User: The target is a UTRA domain-containing protein from Enterobacteriaceae, possibly just one domain of it: QTLAPLIAVTPSTELYRITGWGALEGHKVFYHETYINLEVAPGFIEQLENHSFSSVWEKCYQKETVVKKLIFKPVRMPGDISKYLGGSAGMPAILIEKHRADQQGNIVQIDIEYWRF

The starting binder is a nanobody: DVQLVESGGGLVNPGGSLRLSCAASGRTSDIHRYGWFRQAPGKEREFVVAIYKHGLAYDAVSLEGRFTISRDNAKNTVYLQINSLRPEDTAVYYCASTRDSKPTNFGKPSAVDYWGQGTLVTVSS

Co-folded model of the target and the binder:
Amino acid sequence: QTLAPLIAVTPSTELYRITGWGALEGHKVFYHETYINLEVAPGFIEQLENHSFSSVWEKCYQKETVVKKLIFKPVRMPGDISKYLGGSAGMPAILIEKHRADQQGNIVQIDIEYWRF
Amino acid sequence: DVQLVESGGGLVNPGGSLRLSCAASGRTSDIHRYGWFRQAPGKEREFVVAIYKHGLAYDAVSLEGRFTISRDNAKNTVYLQINSLRPEDTAVYYCASTRDSKPTNFGKPSAVDYWGQGTLVTVSS
Repeated sequence: QTLAPLIAVTPSTELYRITGWGALEGHKVFYHETYINLEVAPGFIEQLENHSFSSVWEKCYQKETVVKKLIFKPVRMPGDISKYLGGSAGMPAILIEKHRADQQGNIVQIDIEYWRF
Repeated sequence: DVQLVESGGGLVNPGGSLRLSCAASGRTSDIHRYGWFRQAPGKEREFVVAIYKHGLAYDAVSLEGRFTISRDNAKNTVYLQINSLRPEDTAVYYCASTRDSKPTNFGKPSAVDYWGQGTLVTVSS
């Protein structure tokens, strides 16, 4: 997966992956990987305790953002992710890839989400 | 006032796995982040992975997800699981932490408030 060209960075910029999960009624239902250049957004992760990713962009970085590209694919859940979510290795999942852009059309965030059925 | 002591380093074969531990002691209540850095011979200390008090983690994409951080609150201990070990992972691995009061980019060594002394991981070639 070559995501660096999709986020406008210099060759020397270290790209960071933020990982987490979401639950519904106490059950883990999805796992996410989120790609942001934390060197240009150095307080981003601290703001996520009580805010969505888009809310942080608006409130802390003065960027209104939109999802510019949205891809859905049926996949088999990678083994370590399925174990983490409490399911079987290779179980069916939906992969959702989202590209989020600012007002100028620059991609500022890419999300890769695995949702269990 | 915070001490970090790493353990678990050693010699491992390529493709293997290793779990490092970092025991934290002292005034740990205001630690916001724990993380792991490494330093290969002749190279600068580089960021590997971090975990926040609120549970989110982040890692460098260049490390291909082979490094996972976790914590055990009952033991006041942070772990680094290293999978699919390669000879280029040979390095001294350092536990690191920062206090709650600073919104900083933890990916830089200058942002770290407390360092451990390090534990050596050698991956045979």

How does it sit on the target?

Advisor: Its CDR2 and the adjoining framework run alongside a target strand. With each chain numbered sequentially, binder Ala57, Asp59 and Val61 make backbone hydrogen bonds with target Thr19, Arg17 and Leu15, respectively. Binder Tyr58 lies against target Tyr16, Ile18, Leu38 and Ile45, while binder Arg33 and Tyr52 engage Glu46 on a target helix. All structures and binding outcomes here are computed estimates, presumably reasonable but not measured.

Each candidate is built on and compared with the best design so far, called the template.

User: After Thr104Arg, does the binder hold the target more or less avidly?

Advisor: Apparently neither; predicted binding is unchanged, so the template stays. Binder Thr104, in CDR3, only grazes target Glu46. Arginine brushes target Gly43 as well but forms no salt bridge, and binder His54 loses its contact with target Glu49.

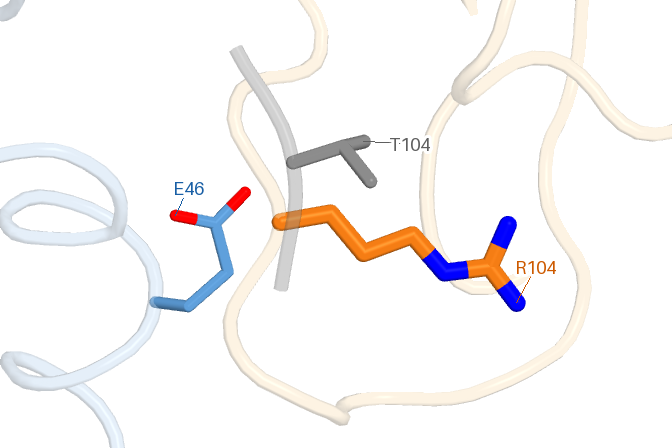
Thr104Arg beside target Glu46, with the old side chain gray, the new one orange and the target's residues blue. Each close-up shows one of several predicted models, with close polar atoms joined by dashes; the text counts only contacts that most of the models share.

User: Would Pro103Gly be worth keeping?

Advisor: Not especially; modelled binding barely changes. This CDR3 proline skims target Glu46, and glycine adds only faint contact with target Pro42 and Gly43. The rigid ring seems dispensable.

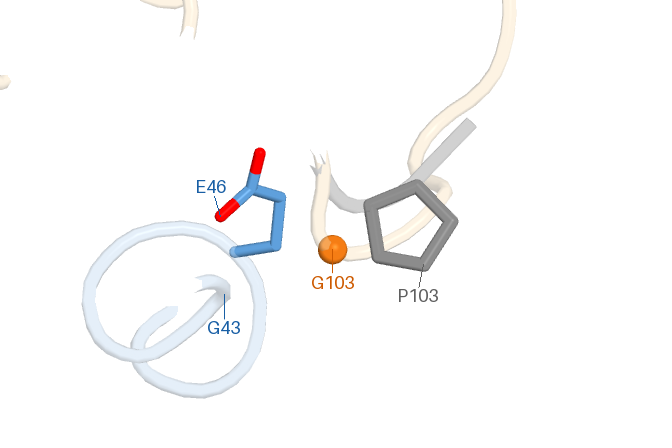
Pro103Gly with target Gly43 and Glu46.

User: Does Thr28Arg/Ala57Thr impair binding?

Advisor: No, it improves predicted binding, and this candidate becomes the template. Binder position 28, in CDR1, has no steady target contact before or after. Binder position 57 keeps its backbone bond to target Thr19, while binder His54 comes away from target Glu49. Threonine's branched side chain favors extended backbones and might steady the strand pairing, but this comparison cannot credit either edit alone.

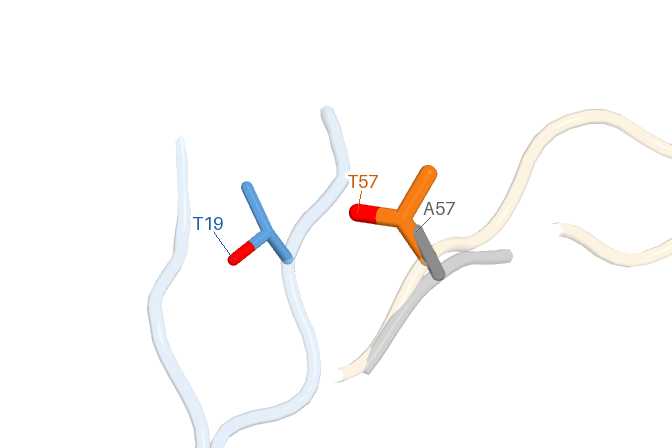
Ala57Thr with target Thr19.

User: On this template, does Thr104Arg make binding tighter or looser?

Advisor: Neither, by the prediction, and it is not kept. Both side chains merely brush target Gly43 and Glu46, although binder His54 regains target Glu49. Placing a positive charge near an acidic residue does not ensure that they pair.

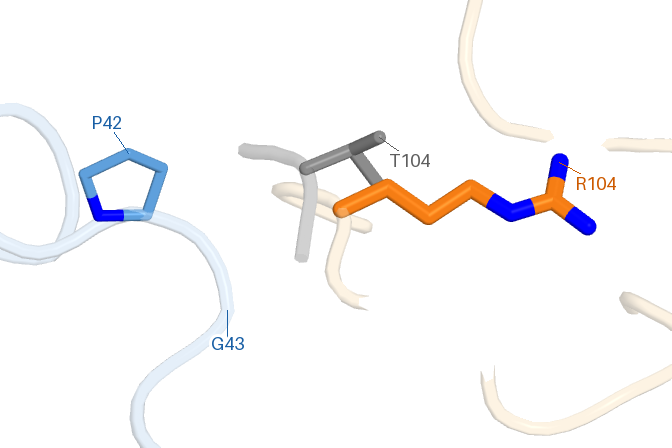
Thr104Arg with target Pro42 and Gly43.

User: If Tyr52Phe were adopted, would it earn its place?

Advisor: Not particularly; computed binding is about the same. Removing the hydroxyl from this CDR2 residue costs a hydrogen bond to target Glu46, but the ring still rests on target Ile45. The bond may be worth little because water can satisfy the glutamate instead.

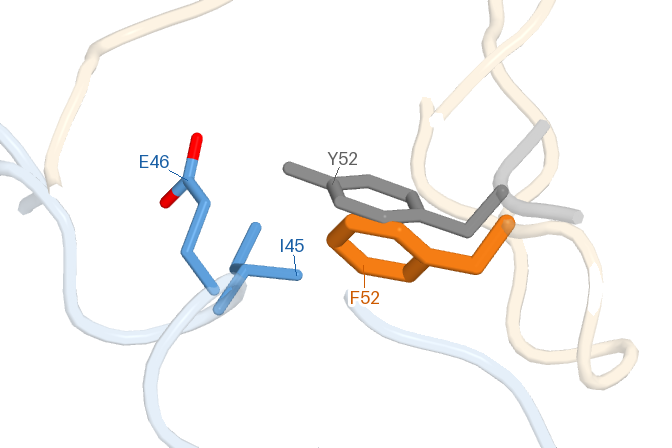
Tyr52Phe with target Ile45 and Glu46.

User: Does Leu56Arg/Thr104Asn harm binding?

Advisor: Yes, predicted binding is impaired, and both edits are dropped. Binder Leu56, in CDR2, lies against target Ile18. Arginine keeps that contact, reaches target Leu48 and hydrogen-bonds to the target's His32, while binder Asn104 remains peripheral. Binder Thr57 gains a hydrogen bond to target Thr19, and binder Tyr52 loses its bond to target Glu46. A charge among nonpolar residues may cost more than the new contacts repay, though neither edit is isolated.

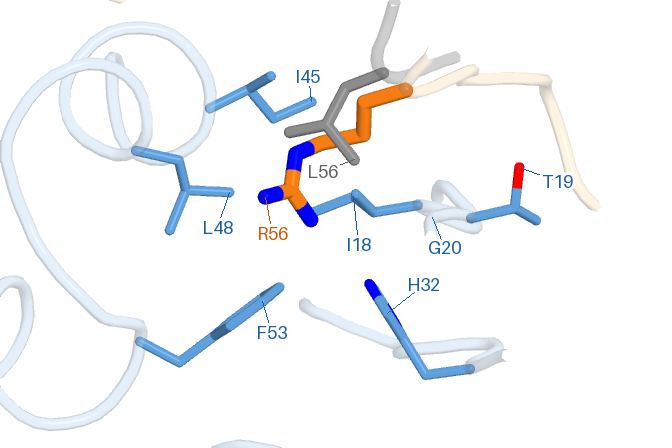
Leu56Arg with target residues including Ile18, His32 and Leu48.

User: After His32Ser/Ser101Ile, is binding more or less avid?

Advisor: It looks unchanged in the prediction, so the template stands. In the template, the binder's His32, in CDR1, hydrogen-bonds to target Glu49, whereas the shorter serine makes no lasting contact. Binder position 101, in CDR3, only skims target Glu46 either way. The histidine's bond appears expendable, unless the two edits offset each other.

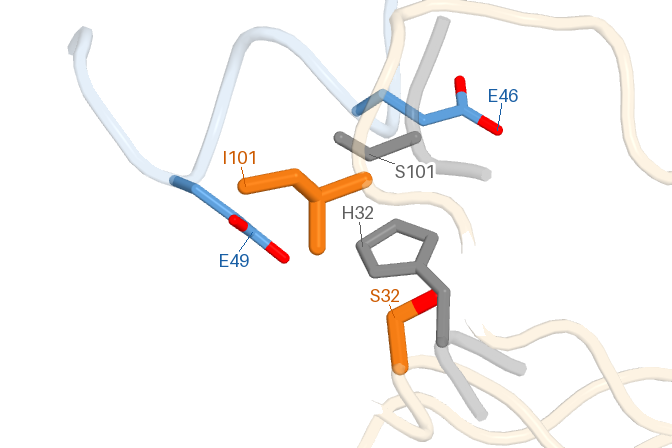
His32Ser/Ser101Ile with target Glu46 and Glu49.

User: Is Tyr58His worth adopting?

Advisor: Not especially; expected binding hardly moves. Histidine at this CDR2 position still meets target Tyr16, Ile18 and Ile45, but no longer Leu38. Binder His54 and Leu56 pick up target Glu49 and Leu48, respectively, while binder Tyr52 loses its bond to target Glu46. A smaller ring seems to cover the patch adequately.

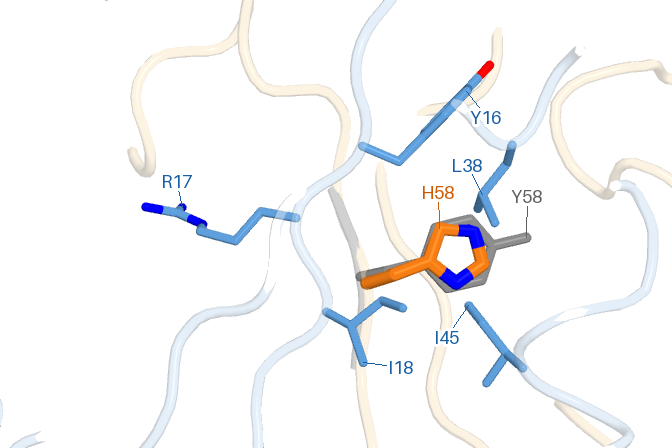
Tyr58His with target Tyr16, Arg17, Ile18, Leu38 and Ile45.

User: Does His32Tyr in the binder impair binding?

Advisor: No; modelled binding is left intact, with no gain to carry forward. Tyrosine preserves the hydrogen bond to target Glu49 and adds packing against target Glu46 and Glu49. Those extra contacts bring no evident benefit, which again suggests a tolerant position.

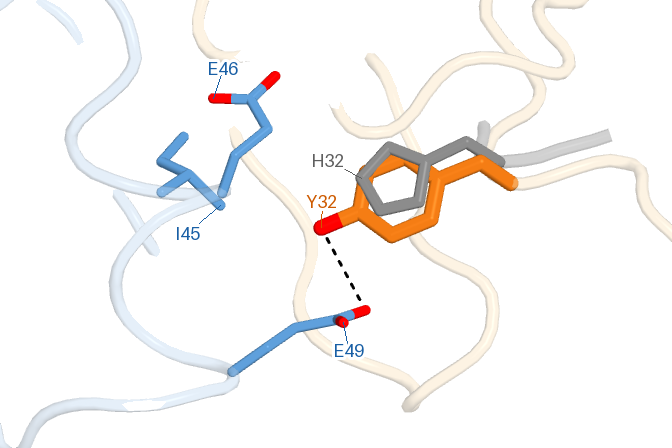
Binder His32Tyr with target Ile45, Glu46 and Glu49.

User: With Asp59Val, does the binder grip more or less firmly?

Advisor: Less firmly, the prediction suggests, so aspartate stays. Binder Asp59, in CDR2, holds target Arg17 through both a backbone hydrogen bond and a salt bridge. Valine keeps the backbone bond and leans on the arginine, but cannot pair with its charge. That loss probably explains the decline, which comes despite an added hydrogen bond from binder Thr57 to target Thr19.

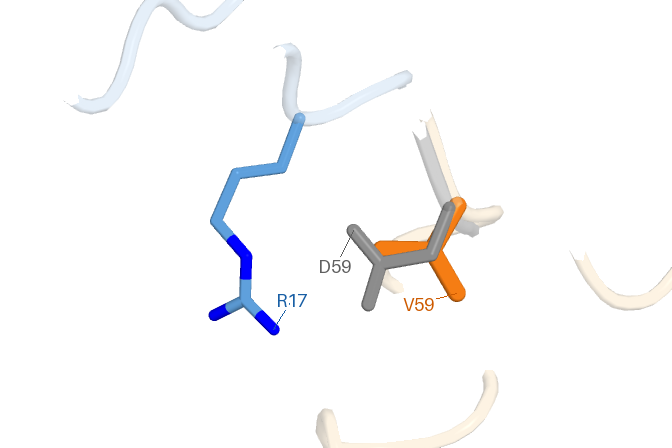
Asp59Val with target Arg17.

User: Would Tyr58Asn be worth keeping?

Advisor: No, predicted binding declines with it. Asparagine retains target Ile18 and Ile45 but gives up Tyr16 and Leu38. Binder Tyr52 loses its bond to target Glu46, while binder His54 and Leu56 gain contacts on the target helix. Similar shifts accompany Tyr58His without penalty, so the likelier cause is a small polar amide covering a nonpolar patch poorly, especially at target Tyr16.

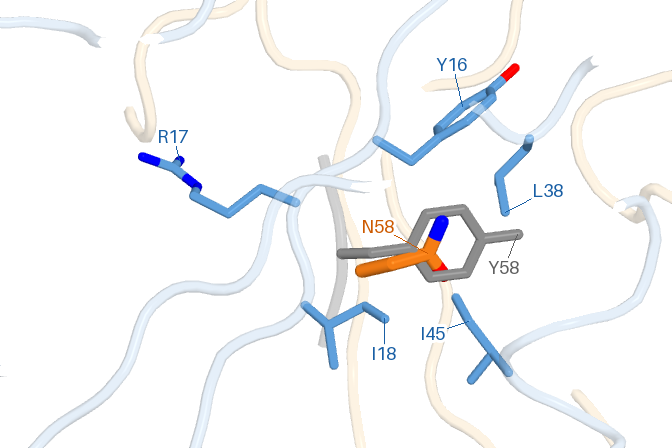
Tyr58Asn with target Tyr16, Arg17, Ile18, Leu38 and Ile45.

User: Does Leu56Tyr/Thr57Tyr weaken binding?

Advisor: No; computed binding holds level, and the template is unchanged. Binder position 56 trades target Ile18 for target Gly20 and His32. Binder Tyr57 keeps the backbone bond to target Thr19 and also lies against it, and binder Arg33 gains packing with target Glu46. There appears to be room for two rings, without a net reward.

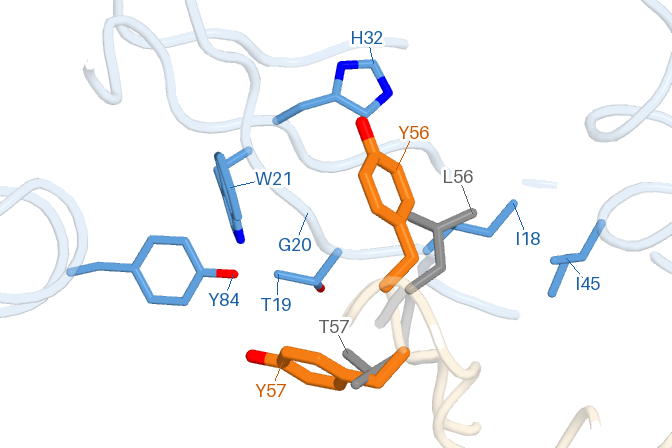
Leu56Tyr/Thr57Tyr with target residues including Ile18, Thr19, Gly20 and His32.

User: After Thr57Phe alone, is binding stronger or weaker?

Advisor: Apparently neither; the prediction is about the same, and threonine stays. The backbone bond to target Thr19 persists, now with the ring resting on that residue. Backbone pairing may matter more here than added side-chain contact.

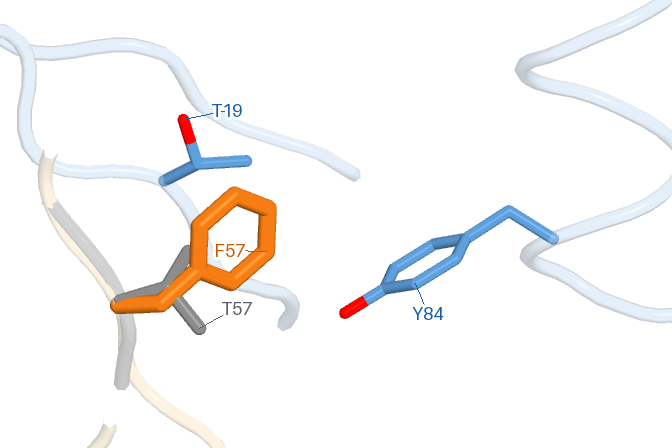
Thr57Phe with target Thr19 and Tyr84.

User: Would Pro103Gly/Thr104Val be useful for binding?

Advisor: Not really; modelled binding scarcely differs, so neither is kept. Binder position 103 shifts its light contacts from target Gly43 and Gln47 to Pro42 and Gly43. Valine, like threonine, just grazes target Gly43 and Glu46. Both positions seem too peripheral to matter much.

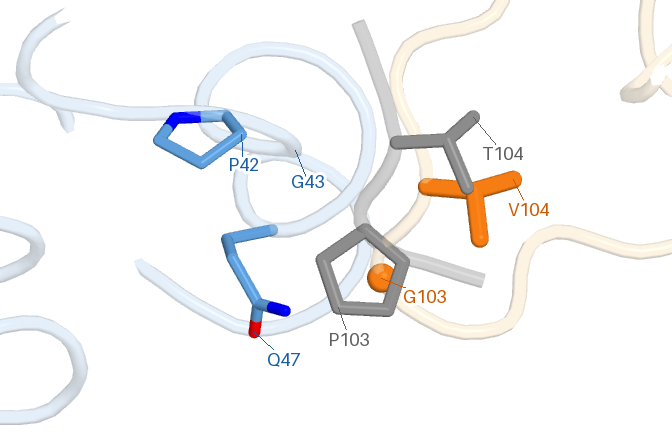
Pro103Gly/Thr104Val with target Pro42, Gly43 and Gln47.

User: Does Thr57Ser impair binding?

Advisor: Yes, binding is predicted to suffer, and the template keeps threonine. The contacts do not explain it: serine retains the backbone bond to target Thr19 and adds another hydrogen bond there, while binder Leu56 gains target Leu48. One possibility is that threonine, phenylalanine and tyrosine all favor a strand conformation more than serine or the original alanine does.

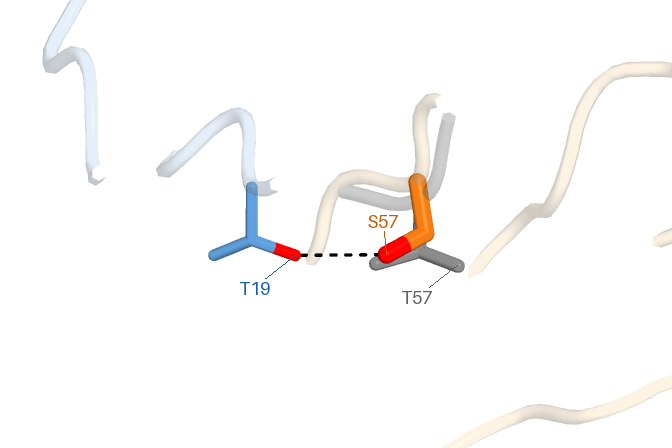
Thr57Ser with target Thr19.

User: After Gly107Asn, does the binder bind more or less avidly?

Advisor: More avidly, according to the prediction, and this candidate becomes the template. Binder Gly107, in CDR3, hardly reaches target Tyr16, whereas asparagine both lies against it and hydrogen-bonds to it. Binder Ala60 also settles against target Tyr16, binder Asn105 meets target Pro42, and binder Arg33 moves its salt bridge from target Glu46 to Glu49. The gain plausibly comes from enclosing the target tyrosine more fully, with an amide suited to its partly polar character.

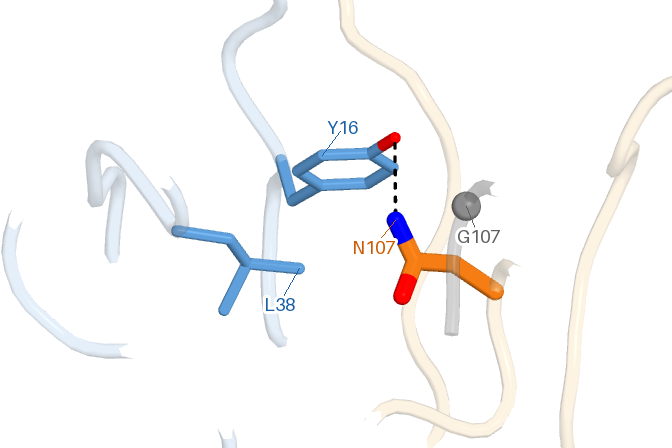
Gly107Asn with target Tyr16 and Leu38.

User: If Tyr58Phe/Phe106Ile were adopted, would it be worth retaining?

Advisor: Not especially; expected binding barely changes. In this template, binder Tyr58 contacts target Tyr16, Ile18 and Ile45, and phenylalanine exchanges Ile18 for Leu38. Binder position 106, in CDR3, bonds to target Glu46 through its backbone, which isoleucine preserves. Binder Lys53 gains a backbone bond to target Glu49, while binder Asn105 loses its packing with target Pro42. Neither the tyrosine's hydroxyl nor the CDR3 ring looks essential.

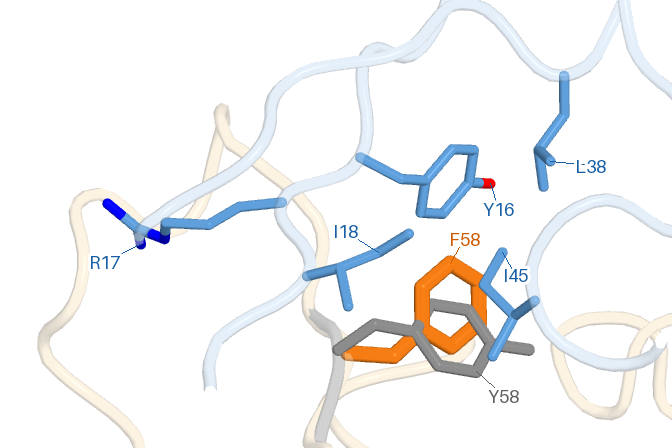
Tyr58Phe with target Tyr16, Arg17, Ile18, Leu38 and Ile45.

User: Does Tyr58Leu harm binding?

Advisor: No, it improves predicted binding and joins the template. Leucine keeps target Tyr16 and Ile45 while letting go of Ile18, and binder Asp59 now also nestles against target Arg17. A compact nonpolar side chain may suit this patch and let the neighboring backbone settle better. Asparagine is similar in size yet fares worse than tyrosine on an earlier template, so smallness alone is unlikely to be the reason.

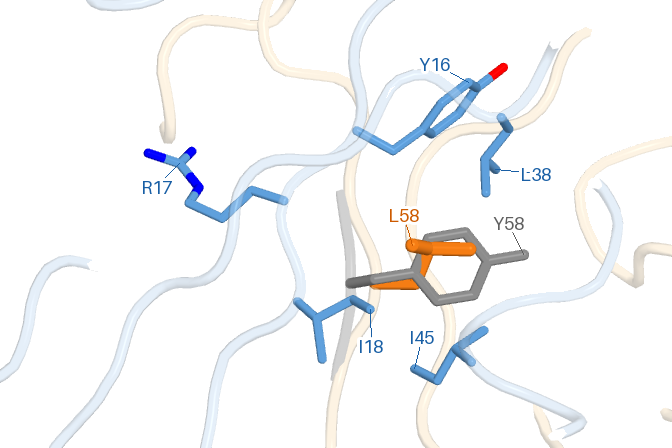
Tyr58Leu with target Tyr16, Arg17, Ile18, Leu38 and Ile45.

User: Which design comes out best overall?

Advisor: The one carrying Thr28Arg/Ala57Thr/Tyr58Leu/Gly107Asn. It is predicted to bind far better than the starting design, and its interface is modelled with confidence.

Its sequence is: DVQLVESGGGLVNPGGSLRLSCAASGRRSDIHRYGWFRQAPGKEREFVVAIYKHGLTLDAVSLEGRFTISRDNAKNTVYLQINSLRPEDTAVYYCASTRDSKPTNFNKPSAVDYWGQGTLVTVSS

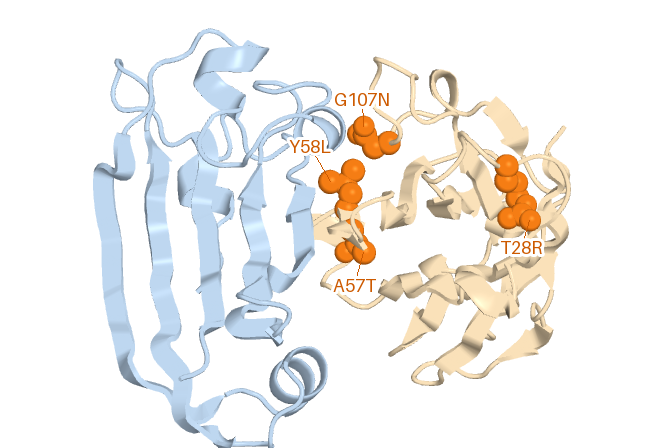
The whole final complex, with the target pale blue, the binder pale orange and the side chains that differ from the start as orange spheres.

User: What does this target want from a binder?

Advisor: The predictions favor backbone pairing from binder positions 57, 59 and 61 to target Thr19, Arg17 and Leu15. At binder position 57, threonine or an aromatic residue serves, possibly through strand preference. At 59 they favor aspartate, which pairs with the charge of target Arg17.

They also favor close cover of target Tyr16 and the nearby nonpolar surface. Leucine does best at binder position 58, with rings acceptable, and asparagine at 107 adds a hydrogen bond to target Tyr16, which binder Phe47, Ala60 and Val61 also surround. A ring at binder position 52 covers target Ile45, and binder Leu56 covers target Ile18, Ile45 and Leu48. The edits tried at binder positions 32, 101, 103, 104 and 106 show no evident benefit.

The predictions argue against serine at binder position 57, a small polar amide at 58 and loss of the negative charge at 59. Arginine at 56 is also suspect, though it appears only alongside another edit.